An arginine on the target, a phage-related protein from Enterobacteriaceae, occupied a distinctive place in the binding site: both the long first strand and the C-terminal helix of a 68-residue minibinder touched it. The strand paired with two stretches of target backbone, while the helix lay alongside.

Target sequence: MKERGMIFNAEMVRAILDGRKTQTRRPVKFPLIDKNMGCELAGNELAGELAAHNYWNSPYGKPGDRIWVRETFRVHSRATDVATLVYRASVRNSWTEQTHRVPVAVCNTPATPEKWTPSIHMPRWASRITLEITGVRVERLKRLPEFELSALSASTQLLNPTPKQRE

Starting binder sequence: QPLPEFVFTIPFRNYVRVPAGEGSPLRYEWVPLEEVNPAAAEDEEEEEDANEEELRLLAELAEALERQ

Here is the predicted structure of the unmutated complex.
């Protein structure tokens, strides 16, 4: 089992916490390089490997691996035994929901009550959400049903545009 | 700039931290989200909406990256 950090913005973190989001999508970046042969892979070749449950070339691992969610946070306060963290995605929630306590011994960051720590700098000990990967697929973006529905909505808005008040 | 032709789709099971054990707020355990929020198990329709929003953000990100 391997564990990887992944960045989510506040809106996506809220969707995860509400149970509205149970998968994530990331762009496939080219060139794809076969780890064994060193040659380039086409996107449909990687898709075929993953569909056959061959995760050799998966940059996100395989089912059973974990993701620790990286999000914007800050160390609100340090007491004798505990440090209290707060998360930007949950600032509109109750104090109990928006905070997380960790042992002060593992919190090697001083309290920063005025300054948010960006998600890219979040250490593992600060993460409150762990995701267990249940699959990894590669799909063409334009063939997703959700993409077609989103494109239809955008086309409807283009046919009835909001009048521009300035250039 | 062109949208990405291919995307990874990575389904996952959500886990959240809950206090573990009596009188010890510093110990947590990871439990499935549906055990602490039963409404999350019932909201399959809202999952479709979140997926559509994520695709829109992905397209915007791809355009922004191509402008750099």
């Amino acid at each position: 089992m391997k564990e990887r950090g992944m960045i989510f913005n506040a809106e996506m973190v809220r969707a995860i916490l509400d149970g509205r989001k149970t998968q994530t999508r990331r762009p496939v970046k080219f060139p794809l390089i076969d780890k064994n042969m060193g040659c380039e892979l086409a996107g449909n070749e990687l898709a075929g490997e993953l569909a056959a449950h061959n995760y050799w070339n998966s940059p996100y691992g395989k089912p059973g691996d974990r993701i620790w969610v990286r999000e914007t946070f800050r160390v609100h306060s340090r007491a004798t035994d505990v440090a209290t963290l707060v998360y930007r995605a949950s600032v509109r929630n109750s104090w109990t929901e928006q905070t997380h306590r960790v042992p002060v011994a593992v919190c090697n960051t001083p309290a920063t009550p005025e300054k948010w720590t960006p998600s890219i700098h979040m250490p593992r000990w600060a993460s409150r959400i762990t995701l267990e990967i249940t699959g990894v697929r590669v799909e063409r973006l334009k063939r997703l049903p959700e993409f077609e529905l989103s494109a239809l909505s955008a086309s409807t808005q283009l046919l009835n545009p909001t009048p521009k008040q300035r250039e | 700039q062109p949208l990405p032709e291919f995307v990874f789709t990575i389904p996952f099971r959500n886990y959240v931290r809950v206090p573990a054990g009596e009188g010890s707020p510093l110990r947590y355990e990871w439990v499935p989200l549906e055990e602490v929020n039963p409404a999350a198990a019932e909201d399959e329709e809202e999952e479709e909406d979140a997926n559509e929003e994520e695709l829109r953000l992905l397209a915007e990100l791809a355009e922004a990256l191509e402008r750099q």

All structures and outcomes here came from computation, and none was confirmed by experiment. Each step made one or more swaps in the best design so far and was ranked against it.

Step 1 was E52A/E53Y, in the binder's second helix. E52 had rested against target E146 and L149, while E53 touched target M12 and sat near the like charge of E11. The predicted effect was positive, and both swaps were kept. A52 still touched L149, and Y53 lay against E11 and M12. Removing acids from beside target acids probably eased repulsion, though neither swap was tested alone.

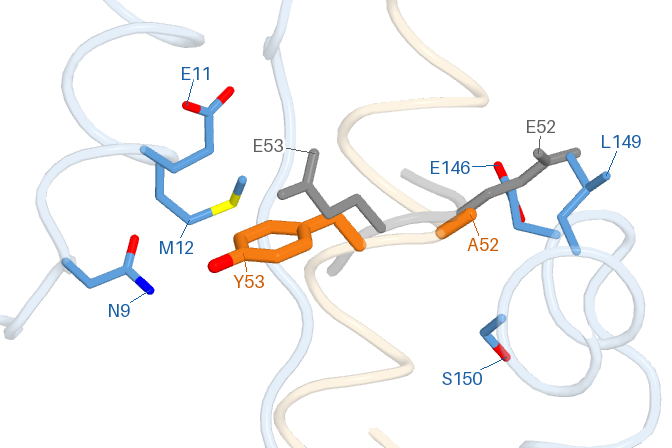
E52A/E53Y near target E11, M12, E146 and L149, with old side chains gray, new ones orange and target residues blue. These views use one predicted model apiece and draw its polar contacts as dashes; a bond that most other predictions lack is treated as absent in the text.

Step 2, D43N, changed a first-helix residue that had no lasting contact with the target. It ranked better and was carried forward. N43 hydrogen-bonded to the backbone of target D18 and leaned on R20. An amide can donate a hydrogen bond where a carboxylate cannot, and it probably suited the acidic neighbor better.

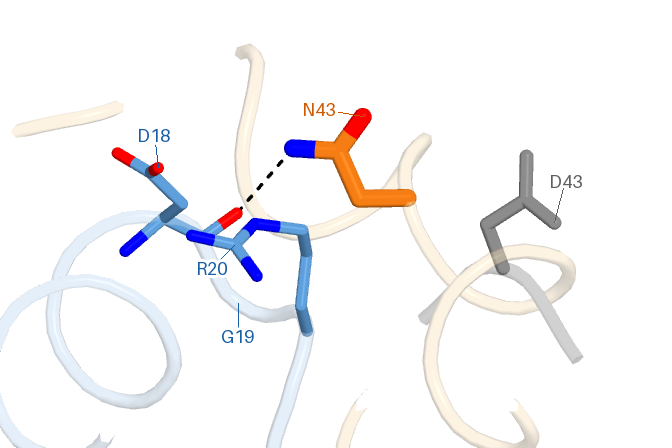
D43N beside target D18, G19 and R20, with the old binder laid onto the new pose.

Step 3 combined E5I/I10K. Binder E5 had formed a salt bridge with target R140, and I10, in the first strand, nestled among target T24, Y60 and I133. The variant ranked far worse and was dropped. It could not be placed reliably on the target. Burying a charge in a largely hydrophobic pocket was a plausible cause, as was losing the salt bridge.

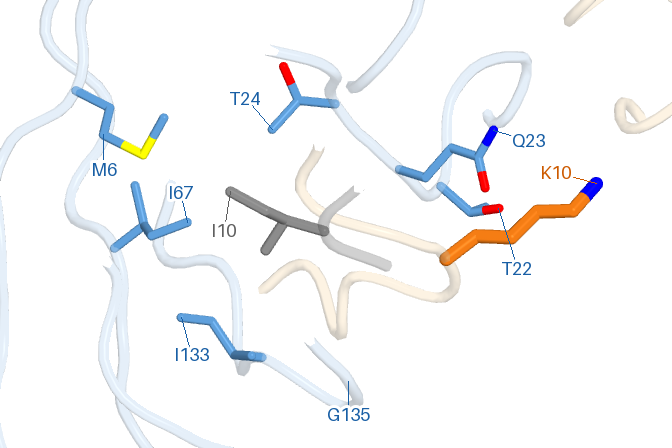
I10K laid onto the earlier design's pose, near target T24, I67 and I133.

Step 4 tried Y15G/E54D. The strand residue Y15 had touched target T130 and hydrogen-bonded to E132. The helix residue E54 had a salt bridge to target K21, hydrogen bonds to T24 and the R25 backbone, and contact with M12. The pair was predicted to be deleterious and was not kept. G15 retained only its backbone bond, while D54 preserved the polar links but no longer reached M12. Either shortening could have loosened the fit.

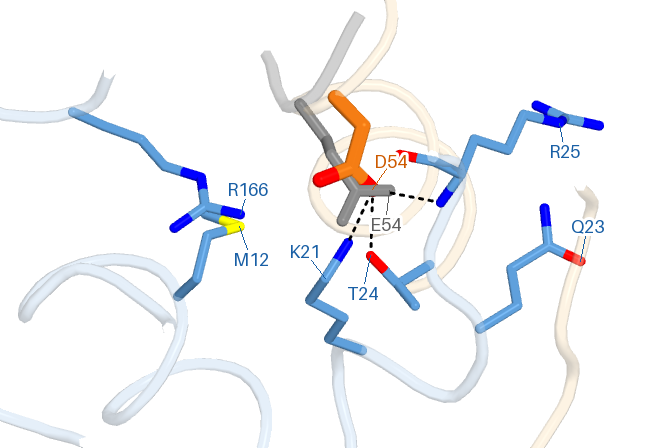
E54D among target M12, K21, T24 and R25.

Step 5 was W30E/E47Q. W30, in the binder's second strand, had covered target R128, I129 and T130, while E47, in the second helix, touched target R20 and K21 and hydrogen-bonded to T22. The predicted effect was neutral, and neither swap was adopted. E30 formed salt bridges with target R66 and R124, though near the like charge of E3, and Q47 kept a bond to T22. The new charge pairs may have offset the lost aromatic contact.

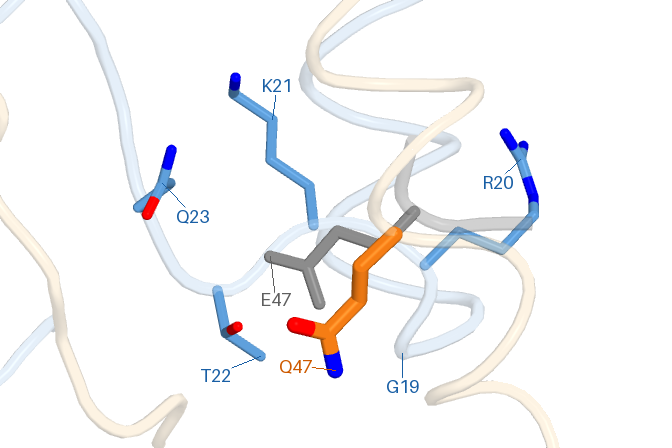
E47Q beside target R20, K21 and T22.

Step 6 made E47Q alone, at the same contact with target R20, K21 and T22. It ranked about the same and was set aside. Q47 still touched R20 and hydrogen-bonded to T22, suggesting that this position did not need a charge.

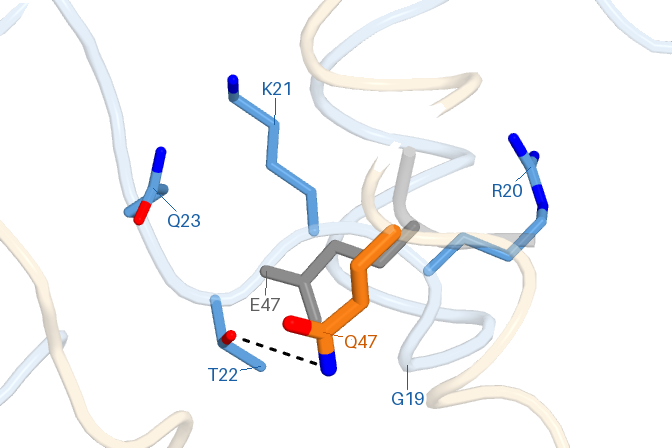
E47Q with the target stretch from G19 to Q23.

Step 7 paired L3G/N14M. L3, in the binder's opening loop, had touched target L141, and the strand residue N14 had hydrogen-bonded to the backbone of target I16 and K21. The predicted effect was strongly negative, so both were discarded. G3 lost contact, while M14 sat among target I16, L17, I129 and L131 without those hydrogen bonds. The added hydrophobic contact apparently failed to make up for one or both losses.

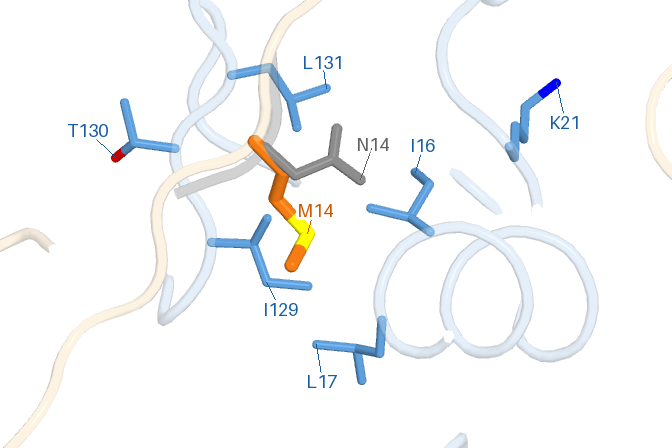
N14M among target I16, L17, I129 and L131.

Step 8 introduced E5L/A40K/L58R. Binder E5 had paired with target R140, A40 in the first helix had grazed target D18 and G19, and L58 in the second had rested on target P27. This variant ranked far worse and was dropped. The binder shifted, and although K40 gained a salt bridge to D18, the R140 bridge vanished and binder L3, P4 and R58 lost contacts. Disruption around the opening loop probably contributed.

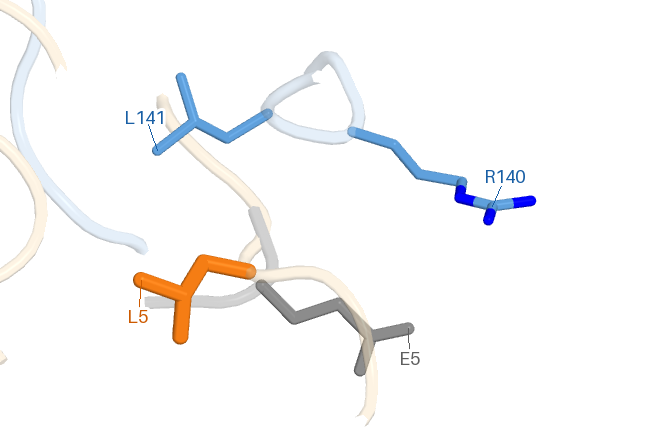
E5L next to target R140 and L141.

Step 9 was E47Q/Y53F. Binder E47 had lain along target R20 to T22, and Y53 against target E11 and M12. The pair ranked worse and was not retained. F53 touched the same residues as the tyrosine, but binder A52 and L55 lost contacts. Since E47Q alone had been neutral, the missing hydroxyl was the likelier cause, although the contacts showed no specific role for it.

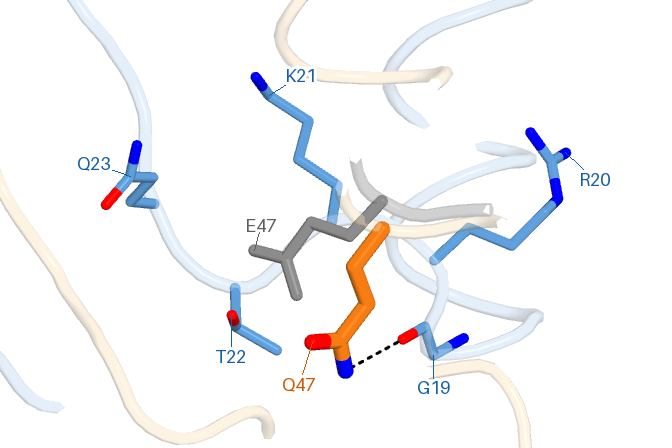
E47Q near target G19, R20 and T22.

Step 10 tried F12K/L58M. The strand residue F12 had touched target I16, K21 to T24 and L131, while L58 touched only target P27. The swaps were predicted to be beneficial, and both entered the best design so far. K12 kept much of the ring's contact and added a hydrogen bond to the K21 backbone, and M58 spread across target R25, R26 and P27. Lysine's long carbon chain could plausibly stand in for the ring, but this step alone could not divide the credit.

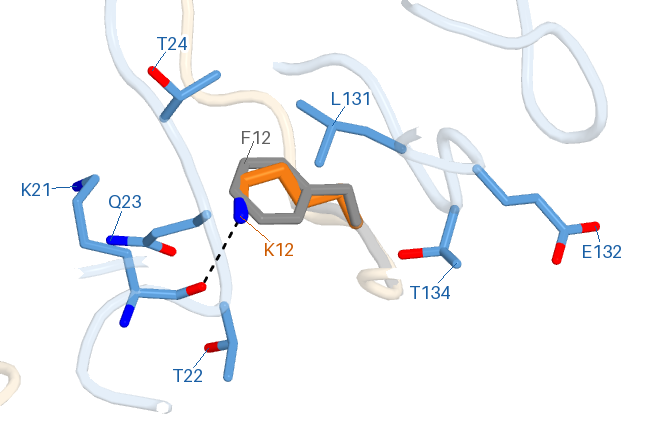
F12K beside target K21, T22, T24 and L131.

Step 11 combined T9A/K12F/R56M. In the strand, T9 had hydrogen-bonded to target R25 and E139, and K12 to the target K21 backbone. In the second helix, R56 had touched target S150. The predicted effect was strongly negative, and nothing was kept. A9 lost both side-chain hydrogen bonds, F12 regained its former contacts, and M56 touched target L152. Losing the threonine hydroxyl was a reasonable explanation, though the other swaps may have contributed.

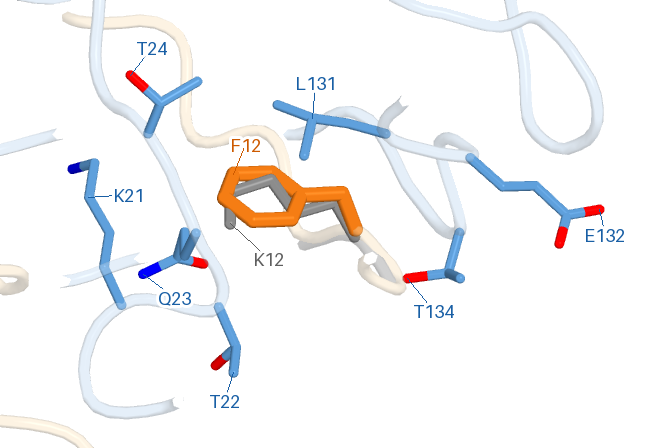
K12F near target K21, Q23 and L131.

Step 12 was F6Y/E46Y. F6, at the start of the strand, had sat among target V28, F30, G43, N44, V138 and R140, and the loop residue E46 had touched target R20. The pair was predicted to be neutral and was left out. Y6 kept all those neighbors except N44, and Y46 still met R20, so the interface seemed to tolerate both.

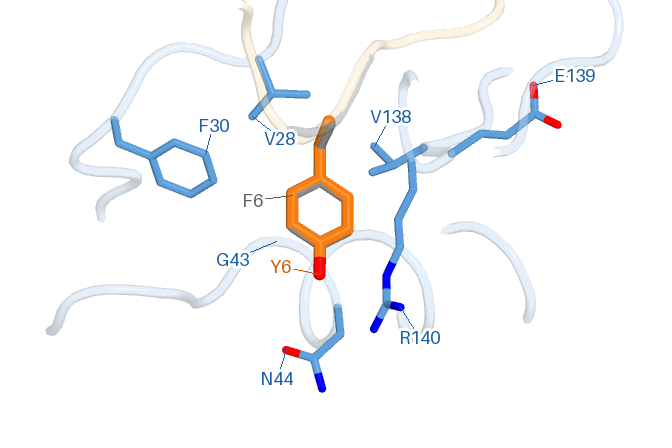
F6Y among target V28, F30, V138 and R140.

Step 13 made W30A/E54D. Binder W30 had covered target R128 to T130, while E54 now bridged to both target K21 and R26, besides bonding to T24 and R25. The variant ranked far worse and was discarded. No dependable binding arrangement emerged. Alanine could supply neither tryptophan's surface nor glutamate's salt bridges, and E54D had again appeared in a poorer variant, so either swap might have been responsible.

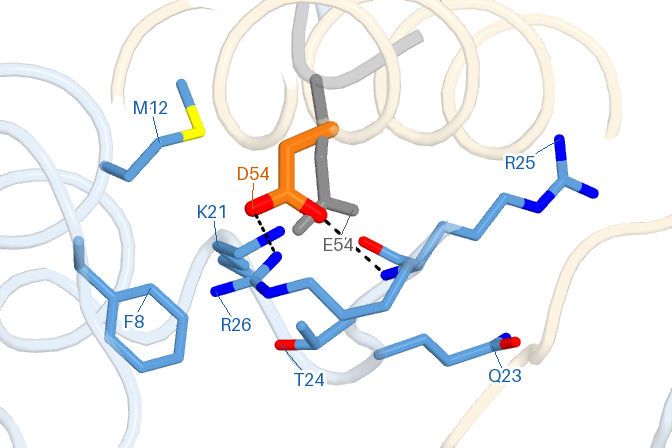
E54D laid onto the earlier design's pose, near target K21, T24, R25 and R26.

Step 14, M58L, restored leucine where binder M58 had spanned target R25 to P27. The ranking was essentially unchanged, and methionine stayed. L58 touched R26, as did binder L61. Either hydrophobic side chain seemed adequate, which pointed to F12K as the likelier source of the gain in step 10.

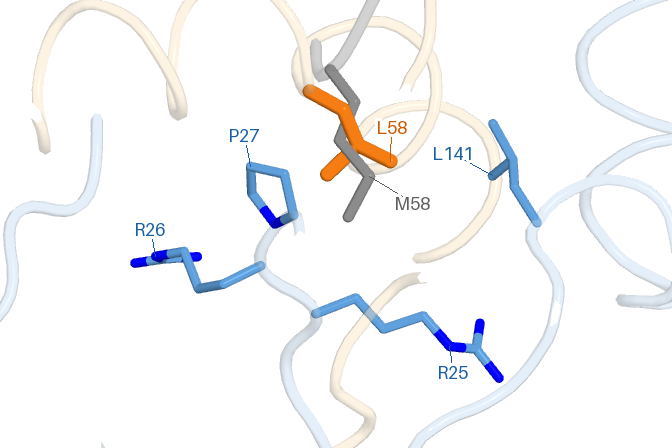
M58L beside target R25, R26 and P27.

Step 15, Y15M, replaced the strand tyrosine that lay against target T130 and E132 and hydrogen-bonded to both. This single swap was predicted to be strongly deleterious and was rejected. The binder moved, M15 made no stable contact, and binder R17 lost its hold on target H100. The ring and its hydroxyl probably anchored this end of the strand, consistent with the result for Y15G/E54D.

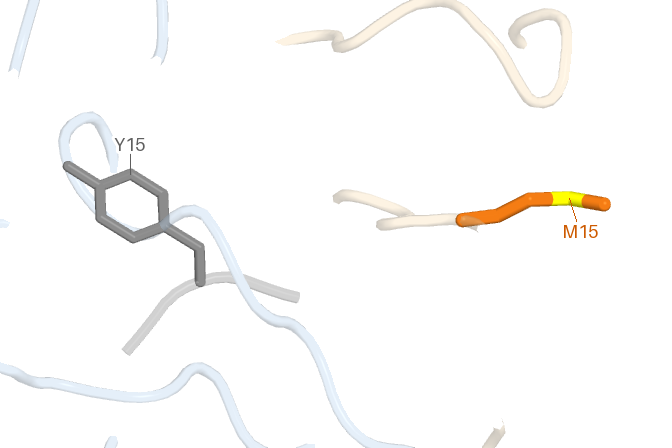
Y15M with the old binder laid onto the new pose and no target residue close enough to draw.

Step 16 was K12F/E44A/E47Q. Binder K12 had bonded to the target K21 backbone, E44 in the first helix had no persistent partner, and E47 lay along target R20 to T22. The variant ranked better, and all three swaps were carried forward. A44 made a backbone hydrogen bond with target G19, F12 lay against target K21 to T24 and L131, and Q47 kept its bonds to T22. Binder N14 also regained its bond to target I16. Alanine may have let the first helix settle closer, but its effect was not isolated.

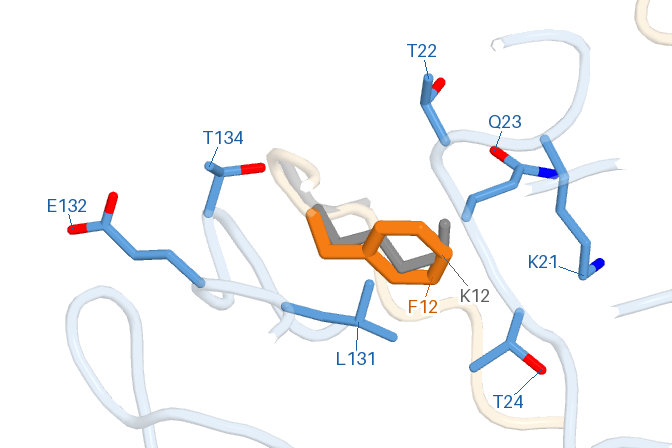
K12F with target K21, T22, T24 and L131.

Step 17 tried P11Q/E66M. The strand residue P11 had bonded through its backbone to target T134 and touched G135, while E66, late in the second helix, had no regular contact. The predicted effect was neutral, and the design stayed as it was. Q11 added hydrogen bonds to target G135 and R137, and M66 remained unengaged. The contacts did not explain why the extra bonds brought no gain.

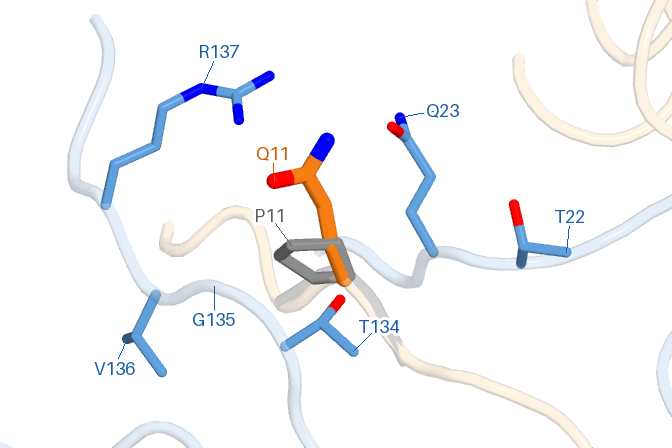
P11Q near target T134, G135 and R137.

Step 18, P4Y, changed an opening-loop proline that touched target P27 and L141. It ranked worse and was dropped. Y4 kept only the P27 contact, and binder L3 also came away from L141. Proline's compact, rigid ring probably held the loop against this patch.

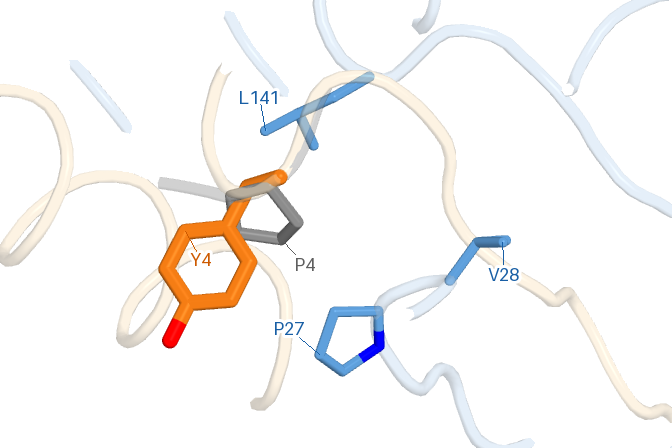
P4Y beside target P27, V28 and L141.

Step 19 combined T9A/S24D/R56D. Binder T9 had hydrogen-bonded to target R25 and E139, the loop residue S24 had no lasting contact, and R56 only brushed target S150. The predicted effect was negative, and the swaps were not kept. A9 again lost its side-chain bonds, and D24 stayed free. The binder shifted, with D56 taking up the contacts to target M12, K21, T24 and R25 previously made by binder E54. A slipped helix, the missing hydroxyl or both could have accounted for the result.

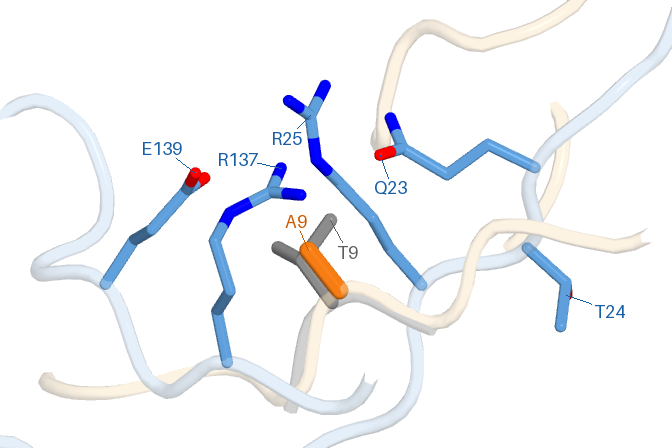
T9A among target R25, R137 and E139.

The best design overall came from step 16. It carried D43N/E44A/E47Q/E52A/E53Y/L58M, ranked far better than the start, and had a confidently predicted interface.

Final binder sequence: QPLPEFVFTIPFRNYVRVPAGEGSPLRYEWVPLEEVNPAAAENAEEQEDANAYELRLMAELAEALERQ

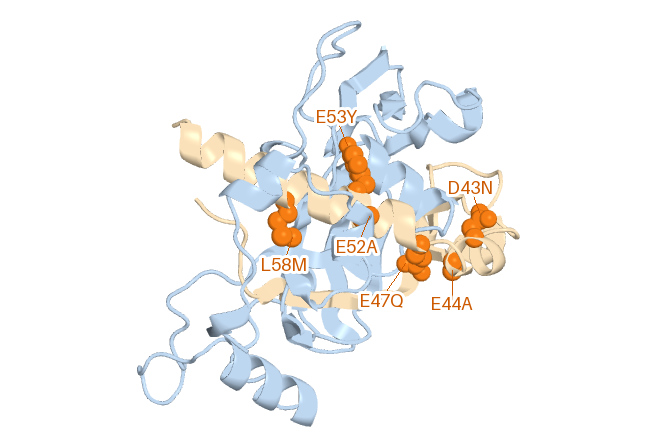
The whole final complex, with the target pale blue, the binder pale orange and side chains that differ from the start as orange spheres.

The predictions favored a binder built around a strand, from F6 to R17, that paired with target backbone on both sides. F6, F8 and I10 filled largely hydrophobic pockets, T9 hydrogen-bonded to target R25 and E139, and N14 reached the target backbone. Single swaps gave the clearest support to tyrosine at binder position 15 and proline at 4, while the case for L3, E5, T9, I10 and N14 rested on combined swaps. Position 6 accepted phenylalanine or tyrosine, and position 12 phenylalanine or lysine.

In the binder's helices, the predictions favored uncharged residues near the target's acids: asparagine at 43, and alanine at 52 together with tyrosine at 53. They also favored designs with alanine at 44, glutamate or glutamine at 47, a full-length glutamate at 54 facing target K21, and leucine or methionine at 58. The changes to avoid, as far as these comparisons could separate them, were putting a charge at position 10, removing the hydrogen-bonding side chains at 9, 14 or 15, and loosening the opening loop from target R140 and L141.